# An antibody Fv against a bacterial transmembrane protein

The target, a bacterial transmembrane protein or one domain of it: MENILAIREFWFGDSPDDVTTANQQAGLWWGKNPDIDLQIRQRFETTVQAAEKNQLADWENTPQGVVALVLLTDQFPRNMYRNTPRSFAFDTLARAFCRKGLQTDFYMALRPIERLFLHLPLTHSELLPDQEQAVALGTALVEQVAAGEKECFAGYLSFAIRHRDIIARFGRFPHRNQILQRQSTPAELEFLQQPGSSF

The starting heavy (HC) and light (LC) variable domains, each numbered sequentially: VH: EVQLVESGGGVVQPGGSLRLSCAASGFNFGYDAMSWIRQAPGKGLEWVSGISPNSDEIYYRDSVKGRFTISRDNSRKTLYLQMNSLRAEDTAVYYCARAQYYFGGYTYLGYWGQGTTVTVSS VL: DIVMTQTPLSLPVTPGEPASISCRSNQDLRNLLFGSQLEWYLQKPGQSPRLLIYKASFRKSGVPDRFSGSGAGTDFTLRISRVEAEDVGVYYCMQSLEKPYTFGQGTKVDIK

Co-folded model of the target and the binder:
């Protein structure tokens, strides 16, 4: 069983500078590396299961605990269970933790890079209102960060906008159809032939 | 601070071999894809080869396939390029570059080393 | 392989004046998640290349705001709003949509 500090140090490293953190951790966060997926499973699966069973309720009482819970339910299942339906099975729980972290006193205590990850359960939602909220939060984040950080966070915002556009167009993520055994429409099949359609 | 330092360049006869190394520091080397890029004297940049973090995806430009082998040792934080059957047209400065990730697997060559010179001449 | 074509190949400039470099691809570079997978690099004399622009229009951290990228799909432009002496070097576009990644021929920017 891992604790809040271990999860946060694993994911964010030890730099207090968000641009440095993003540069150092980008491969962990955005790469698709089976060896890292296995390491996450070996180290954190017991803790992910504890979050699923509501055994970590006291972690909801701090901003840092809420970010750890979001990582356990939104990010780690996508590593541990990649290409299976279980990778998405925690998404409703992740959105609930996201909403706790959006409370003003919690949210304002978080670093901008931690807020980015707090928002991701909304970006992963197949509900258009959640997608629109994620874009609004990302837009506000770009406005709030220091001038030297704006290009980094604008990059993340552009990614959120493209997720929203997919949900606005199809009502769901077509790349999940095969994993979830959902039959694709002809329009979705054509979409899936394009570069970047499977993420 | 990200640093990439290439070594192993030199003068070699056609048909010969060289092994280039790139020592990396200041980032989590095992998390990132890496590339070799070269530049012949007075010419433009040419991407040569790339390797994924765990070496399960490896790519070469056609002109070097079968002659060059990219590899990495994550415990030593080192990228390698084994160059066999060298030809005059392989004469270039060889750069090591970090293929930095963004969302969904987008990568760009965000950090470059200083380069090491390979000269193939008889 | 995707072919990248830069124009002009040589660009003499006067400090303080604007400069533009064109880059064209023989294939659409759009990715649904990232937009156009087109980067701009600068190689100053005696130095290794450095990244200026990614995703066609996003400046890398630390790059001055006088540099801007525009375009989508197959047709791209790098613009320098007011050229400075330190901007001398060779500018390359590169596509990162498909391996092998491919560069344009380079545009040598020099002071007149």
């Amino acid at each position: 069983m891992e604790n809040i500090l271990a999860i946060r140090e694993f994911w964010f490293g030890d730099s207090p500078d968000d641009v440095t953190t993003a540069n150092q951790q980008a491969g962990l966060w955005w790469g698709k590396n089976p060896d890292i997926d296995l390491q996450i499973r070996q180290r954190f699966e017991t803790t992910v299961q504890a979050a699923e069973k509501n055994q970590l309720a006291d972690w909801e009482n701090t901003p840092q605990g809420v970010v750890a819970l979001v990582l356990l339910t939104d990010q780690f299942p996508r590593n541990m269970y990649r290409n299976t339906p279980r990778s998405f099975a925690f998404d409703t729980l992740a959105r609930a933790f996201c909403r706790k972290g959006l409370q003003t006193d919690f949210y304002m205590a978080l670093r901008p890079i931690e807020r980015l990850f707090l928002h991701l359960p909304l970006t992963h939602s197949e509900l258009l209102p959640d997608q629109e909220q994620a874009v609004a939060l990302g837009t506000a984040l770009v406005e709030q960060v220091a001038a030297g950080e704006k290009e980094c966070f604008a990059g993340y915002l552009s990614f959120a906008i493209r997720h929203r556009d997919i949900i606005a167009r199809f009502g769901r993520f077509p790349h999940r159809n095969q994993i979830l055994q959902r039959q694709s429409t002809p329009a979705e099949l054509e979409f899936l032939q394009q570069p970047g359609s499977s993420f | 601070e990200v640093q990439l330092v290439e070594s192993g360049g030199g003068v070699v006869q056609p048909g010969g071999s060289l092994r280039l190394s790139c020592a990396a520091s200041g980032f989590n080397f095992g998390y990132d894809a890496m590339s070799w890029i070269r530049q012949a004297p007075g010419k433009g940049l040419e991407w040569v080869s790339g390797i994924s973090p765990n070496s399960d995806e490896i790519y070469y430009r056609d002109s070097v396939k079968g002659r060059f082998t990219i590899s990495r040792d994550n415990s030593r934080k080192t990228l390698y390029l084994q160059m066999n059957s060298l030809r005059a047209e392989d004469t270039a400065v060889y750069y090591c570059a970090r293929a930095q990730y963004y969302f969904g697997g987008y990568t760009y060559l965000g950090y470059w080393g200083q380069g090491t010179t390979v000269t193939v001449s008889s | 392989d995707i072919v990248m074509t830069q124009t002009p190949l040589s660009l003499p400039v006067t400090p303080g004046e604007p400069a533009s470099i064109s880059c064209r691809s023989n294939q659409d570079l759009r990715n649904l998640l990232f937009g156009s997978q087109l980067e701009w690099y600068l190689q100053k004399p005696g130095q290794s290349p450095r990244l200026l622009i990614y995703k066609a229009s996003f400046r890398k951290s630390g790059v001055p705001d006088r540099f801007s990228g525009s375009g989508a799909g197959t047709d791209f432009t790098l613009r320098i709003s007011r050229v400075e002496a330190e901007d001398v070097g060779v500018y390359y576009c590169m596509q990162s949509l498909e391996k092998p990644y491919t560069f344009g021929q380079g545009t040598k920017v020099d002071i007149k």

All structures and binding outcomes here are a computer model's predictions, not measurements.

## The light-chain loops

The first mutant paired LC p.Leu32Tyr with LC p.Phe58Val, and predicted affinity rose. In CDR-L1, tyrosine kept leucine's backbone hydrogen bond to target Pro195 and its packing on Phe191 and Gly196. It gave up Gln194 and Ser197 but reached Ile166 and Arg162, hydrogen-bonding to the arginine's backbone. In CDR-L2, valine lost phenylalanine's hold on target Ala154 and Gly155, while nearby LC Tyr54 gained a hydrogen bond to Glu151. Tyr32's longer reach seemed the likelier benefit, though neither swap was tested alone. This became the baseline.

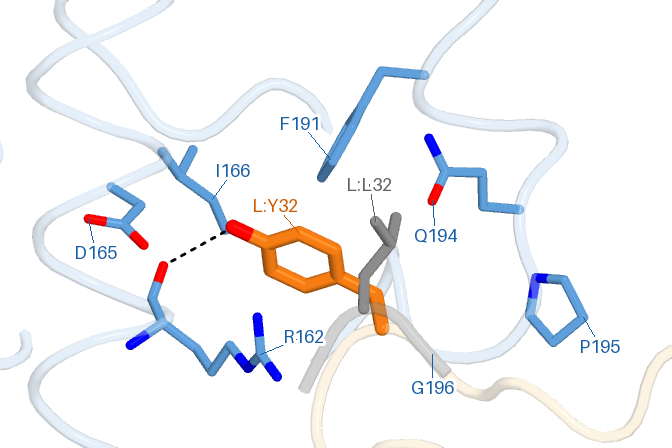
LC p.Leu32Tyr near target Arg162, Ile166, Phe191 and Pro195, with the old side chain gray, the new one orange and target residues blue. Dashes in these pictures mark polar contacts in a single prediction; the text counts only contacts that most of the models share.

## CDR-H1 and CDR-H3

With HC p.Gly30Thr, HC p.Phe103Tyr and LC p.Tyr54His, computed binding went down sharply. Phe103, in CDR-H3, had lain against target Trp30, Leu116, Gly155, Tyr156 and Phe159. Tyrosine kept all but Leu116, yet brought a hydroxyl to a largely nonpolar patch. LC His54, in the framework, lost the bond to target Glu151, and HC Thr30 only grazed Asn33, as glycine had. Either the hydroxyl or the lost bond could have been costly. The baseline stayed.

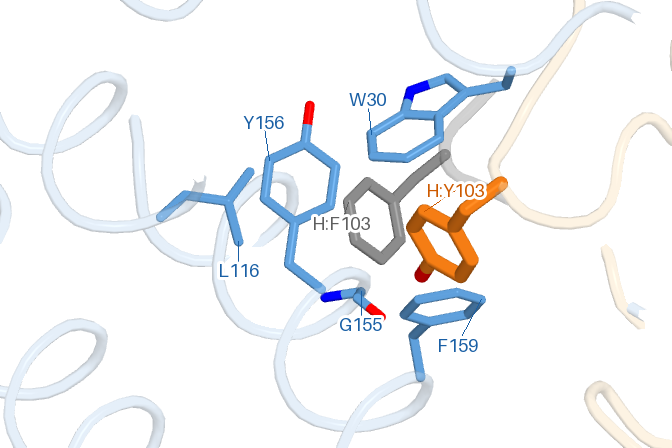
HC p.Phe103Tyr among target Trp30, Leu116, Tyr156 and Phe159.

HC p.Tyr31Met with LC p.Arg30Phe was predicted to diminish binding greatly and was dropped. Methionine in CDR-H1 touched the same target residues as tyrosine, Gly27, Leu28 and Ile36, and LC position 30 remained peripheral. The contacts did not explain the fall, though a flexible chain may cover that surface less well than a flat ring.

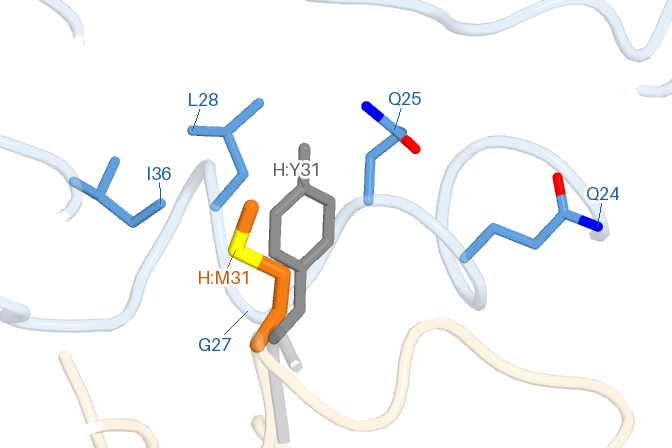
HC p.Tyr31Met beside target Gly27, Leu28 and Ile36.

Next came HC p.Gln100Ile and LC p.Leu97Ile, and predicted affinity held about level. Isoleucine could not replace glutamine's hydrogen bond to target Asn23, and the CDR-L3 swap ended a faint contact with Pro195. Neither interaction appeared essential, but neither swap was kept.

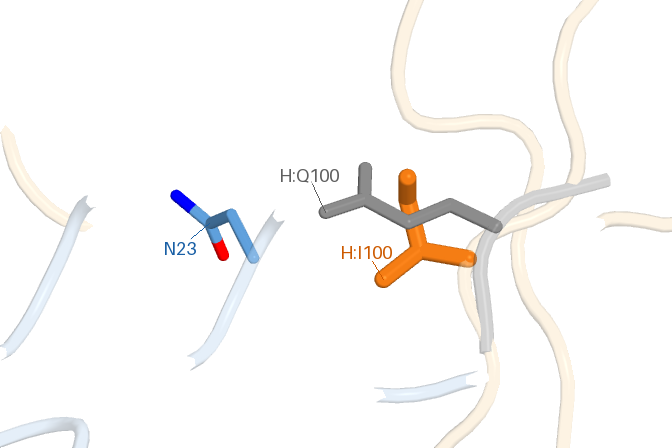
HC p.Gln100Ile next to target Asn23.

For HC p.Phe103Arg with LC p.Ser61Gly, predicted affinity fell steeply, leaving the baseline in place. Of phenylalanine's partners, arginine kept only target Trp30 and Phe159, and its charge probably suited that greasy patch poorly. LC position 61 also lost its backbone hydrogen bond to target Glu151, so the cause was not isolated.

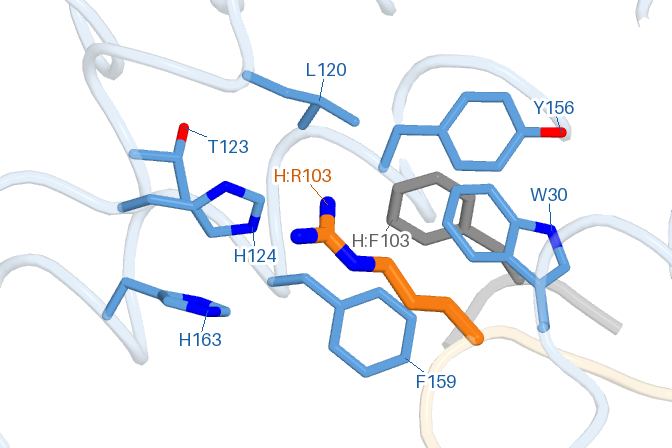
HC p.Phe103Arg near target Trp30, Tyr156, Phe159 and His163.

## CDR-H2 and CDR-H3

HC p.Asn54Ser and HC p.Gly105Asn left computed binding essentially unchanged and were not adopted. Serine in CDR-H2 rested on target Asp35, as asparagine had, while Asn105 traded glycine's slight touch on Trp30 for packing on Lys32. Elsewhere, a hydrogen bond to target Asn33 appeared and bonds to Asn23 and Glu151 disappeared, perhaps offsetting one another.

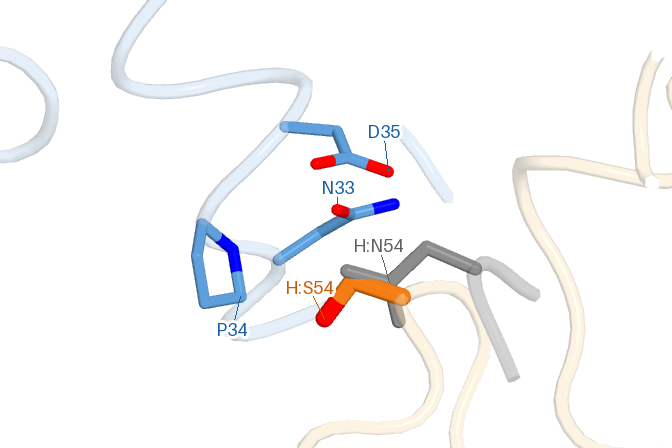
HC p.Asn54Ser beside target Asn33, Pro34 and Asp35.

Combining HC p.Tyr101Lys with HC p.Phe103Asn sent computed binding far down. Lysine kept tyrosine's contacts with target Ala26 and Gly31 and exchanged Gly27 for Trp30. Asparagine held only Gly155 and Tyr156, letting go of Trp30, Leu116 and Phe159. Two polar side chains probably covered this nonpolar surface poorly, and the mutant was set aside.

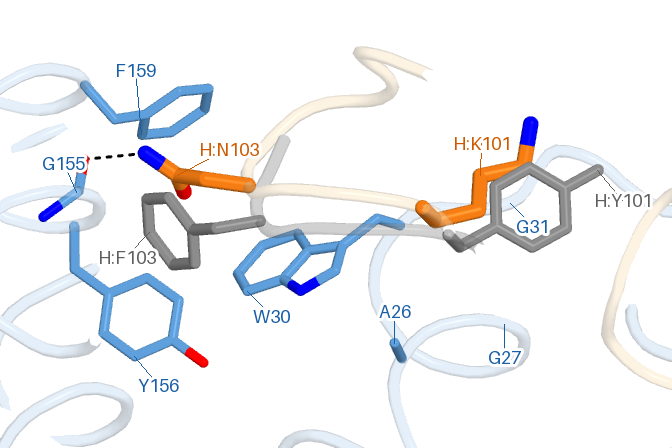
HC p.Tyr101Lys and HC p.Phe103Asn near target Ala26, Trp30, Tyr156 and Phe159.

## The heavy-chain loops around target Gly27 and Trp30

The triple mutant HC p.Tyr31Ala, HC p.Phe103Val and HC p.Gly104Val was predicted to diminish binding severely and went no further. The model could not place it reliably, so its contacts were unknown. Two well-packed rings had been removed, and a branched residue replaced a glycine that skimmed target Trp30 and Phe159. Lost packing or a strained loop could have been responsible.

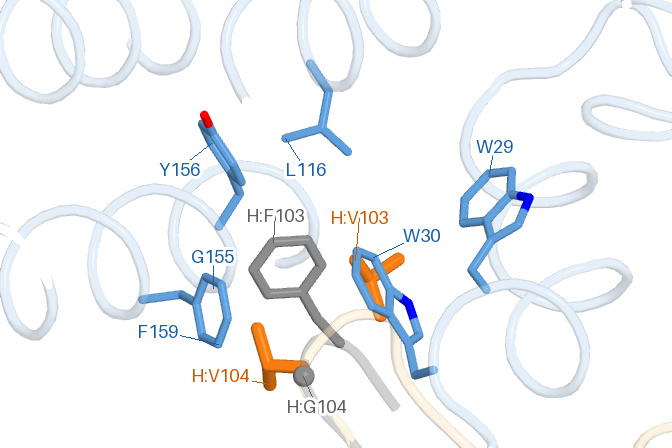
HC p.Phe103Val and HC p.Gly104Val, laid onto the baseline's pose, near target Trp30, Tyr156 and Phe159.

Predicted affinity fell a long way with HC p.Tyr31His and HC p.Gly105Glu, which were discarded. The antibody adopted a different pose, in which neither new residue had a stable target contact. Histidine, smaller and more polar than tyrosine, may have failed to hold target Leu28 and Ile36, or glutamate's charge may have been unwelcome near Trp30.

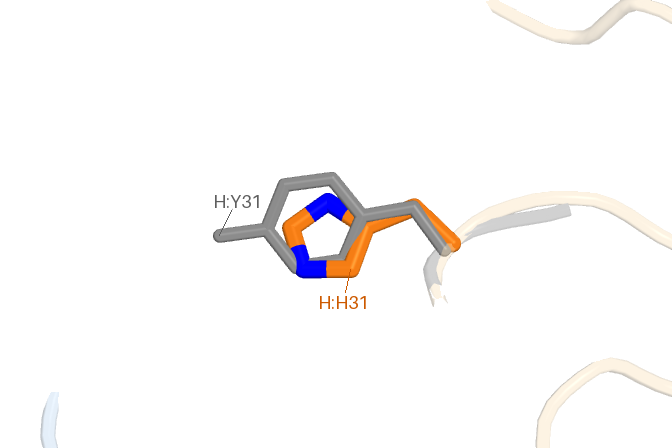
HC p.Tyr31His, with the old binder laid onto the new pose and no target residue close enough to draw.

## CDR-L1 and CDR-L3

When LC p.Tyr32His was joined to LC p.Leu97Ile, computed binding went down heavily, and the baseline stood. Histidine kept target Phe191, Gly196 and the backbone bond to Pro195, and added a hydrogen bond to Gln194, but no longer reached Arg162 or Ile166. Ile97 again lost its faint touch on Pro195. Since that swap had been tolerated in an earlier pair, the shorter ring at position 32 was the likelier cause.

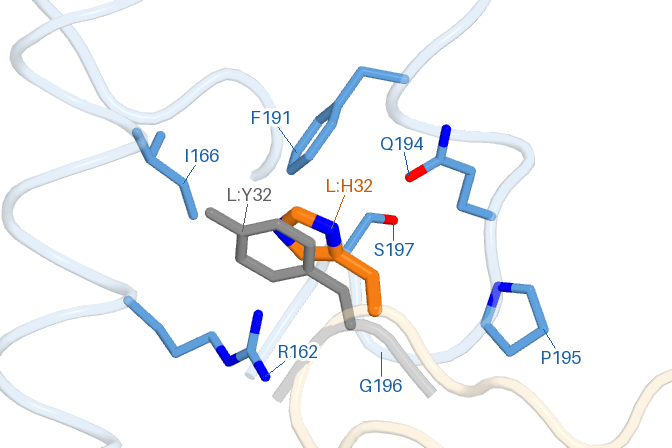
LC p.Tyr32His among target Arg162, Ile166, Phe191, Gln194 and Pro195.

## The rim of the interface

HC p.Asn28Thr plus LC p.Arg59Trp brought a large fall in predicted affinity and was rejected. Threonine lost asparagine's marginal contact with target Gln24, and tryptophan brushed Glu151 as arginine had. Such small changes did not account for the result, although removing a positive charge near a glutamate may have contributed.

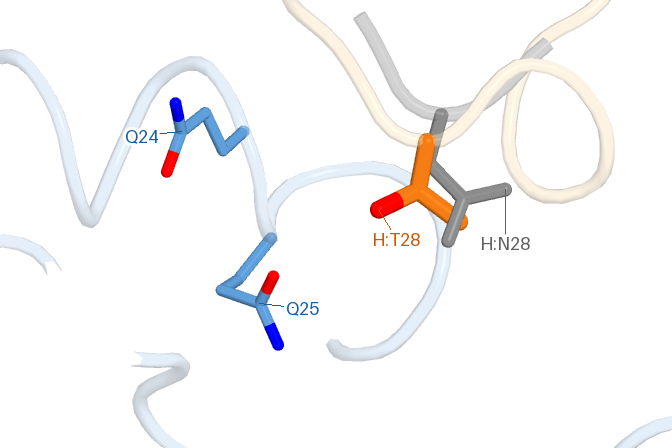
HC p.Asn28Thr near target Gln24 and Gln25.

## CDR-H3 against target Trp30

HC p.Tyr101Ser with HC p.Phe103Tyr was predicted to diminish binding and did not replace the baseline. Little serine touched only target Ala26, losing Gly27 and Gly31. Tyr103 kept Trp30, Tyr156 and Phe159 but not Leu116 or Gly155. Reduced coverage at 101 and the added hydroxyl at 103 were both plausible costs.

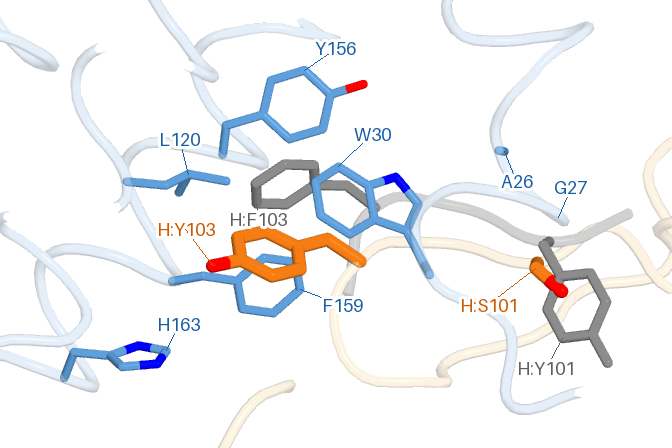
HC p.Tyr101Ser and HC p.Phe103Tyr near target Ala26, Gly27, Trp30, Tyr156 and Phe159.

With HC p.Tyr101Phe and HC p.Phe103Pro, predicted affinity rose. Phe101 kept target Ala26, Gly27 and Gly31 and added Trp30. Proline touched the same residues as the previous mutant's Tyr103, and HC Gln100 lost its bond to target Asn23. So neither an aromatic ring at 103 nor contact with Leu116 was required. Proline may have offered a nonpolar surface while stiffening the loop, though its effect could not be separated from Phe101's. Both swaps entered the baseline.

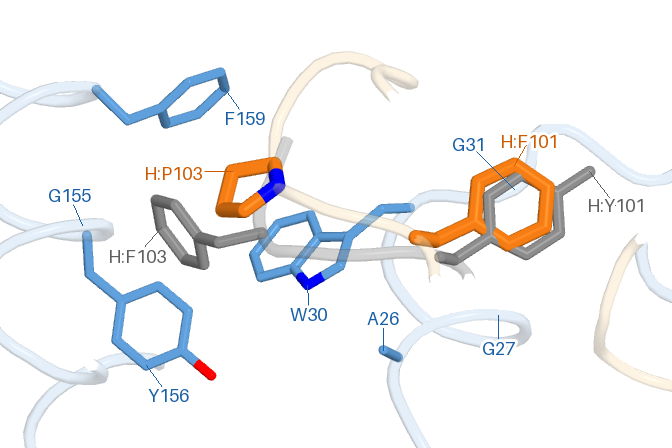
HC p.Tyr101Phe and HC p.Phe103Pro against target Gly27, Trp30, Gly31, Tyr156 and Phe159.

## CDR-H2 and the light-chain loops

HC p.Asn54Ser, LC p.Gly35Asp and LC p.Val58Phe were together predicted to boost binding. Where glycine had hardly met target Arg162, aspartate formed a salt bridge. Phe58, the starting residue restored, packed on target Gly155 and Ser158, whereas valine had only grazed Glu151. Ser54 kept target Asp35 but lost Asn33. The pose shifted, bringing HC Ala33 and Ser52 onto target Phe199 and breaking HC Asn28's bonds to Gln24 and Gln25. The charge pair and restored ring were plausible contributors, but neither was isolated. All three swaps were kept.

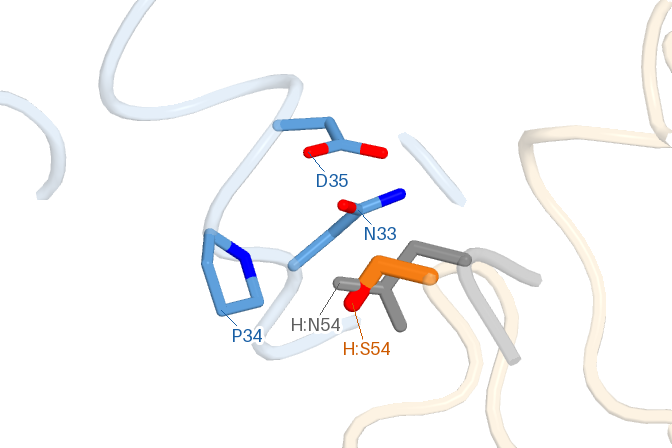
HC p.Asn54Ser alongside target Asn33, Pro34 and Asp35.

## The whole interface

That mutant was the best overall, with a confidently modelled interface and predicted affinity far above the start. It differed from the starting design by HC Ser54, Phe101 and Pro103 and LC Tyr32 and Asp35.

Its sequence: VH: EVQLVESGGGVVQPGGSLRLSCAASGFNFGYDAMSWIRQAPGKGLEWVSGISPSSDEIYYRDSVKGRFTISRDNSRKTLYLQMNSLRAEDTAVYYCARAQFYPGGYTYLGYWGQGTTVTVSS VL: DIVMTQTPLSLPVTPGEPASISCRSNQDLRNYLFDSQLEWYLQKPGQSPRLLIYKASFRKSGVPDRFSGSGAGTDFTLRISRVEAEDVGVYYCMQSLEKPYTFGQGTKVDIK

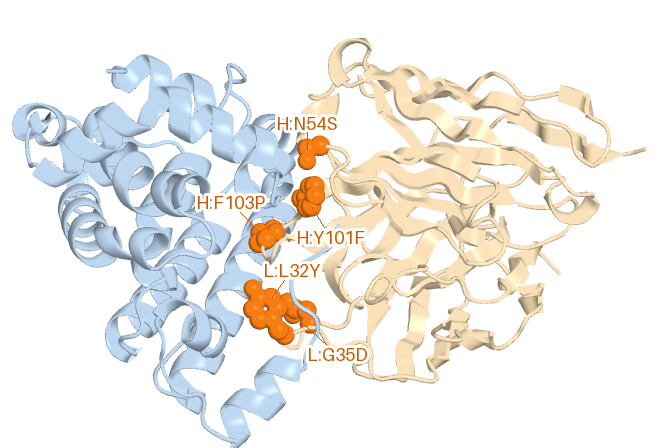
The final complex, with the target pale blue, the binder pale orange and side chains that differ from the start as orange spheres.

On the heavy chain, the predictions favored nonpolar cover for the target's Trp30, Tyr156 and Phe159 patch, best supplied by Phe101 and Pro103 together. They also favored keeping HC Tyr31 against target Gly27, Leu28 and Ile36. In the final pose, all three heavy-chain loops and LC Lys99 gathered around target Phe199, though that cluster was not tested directly.

On the light chain, they favored tyrosine at 32, packed on target Phe191 and backbone-bonded to Pro195, although its Arg162 contact did not survive into the final pose. That arginine was held instead by LC Leu33 and the acidic Asp35. The best design also had a ring at LC 58 over target Gly155, and LC Arg59 in a salt bridge with Glu151. HC 54, HC 100 and LC 97 appeared more forgiving.

Because swaps always came in groups, the cautions were inferences too. The predictions argued against polar or charged side chains at HC 101 and 103, replacing HC Tyr31, histidine at LC 32, and stripping away the light chain's partners for target Glu151.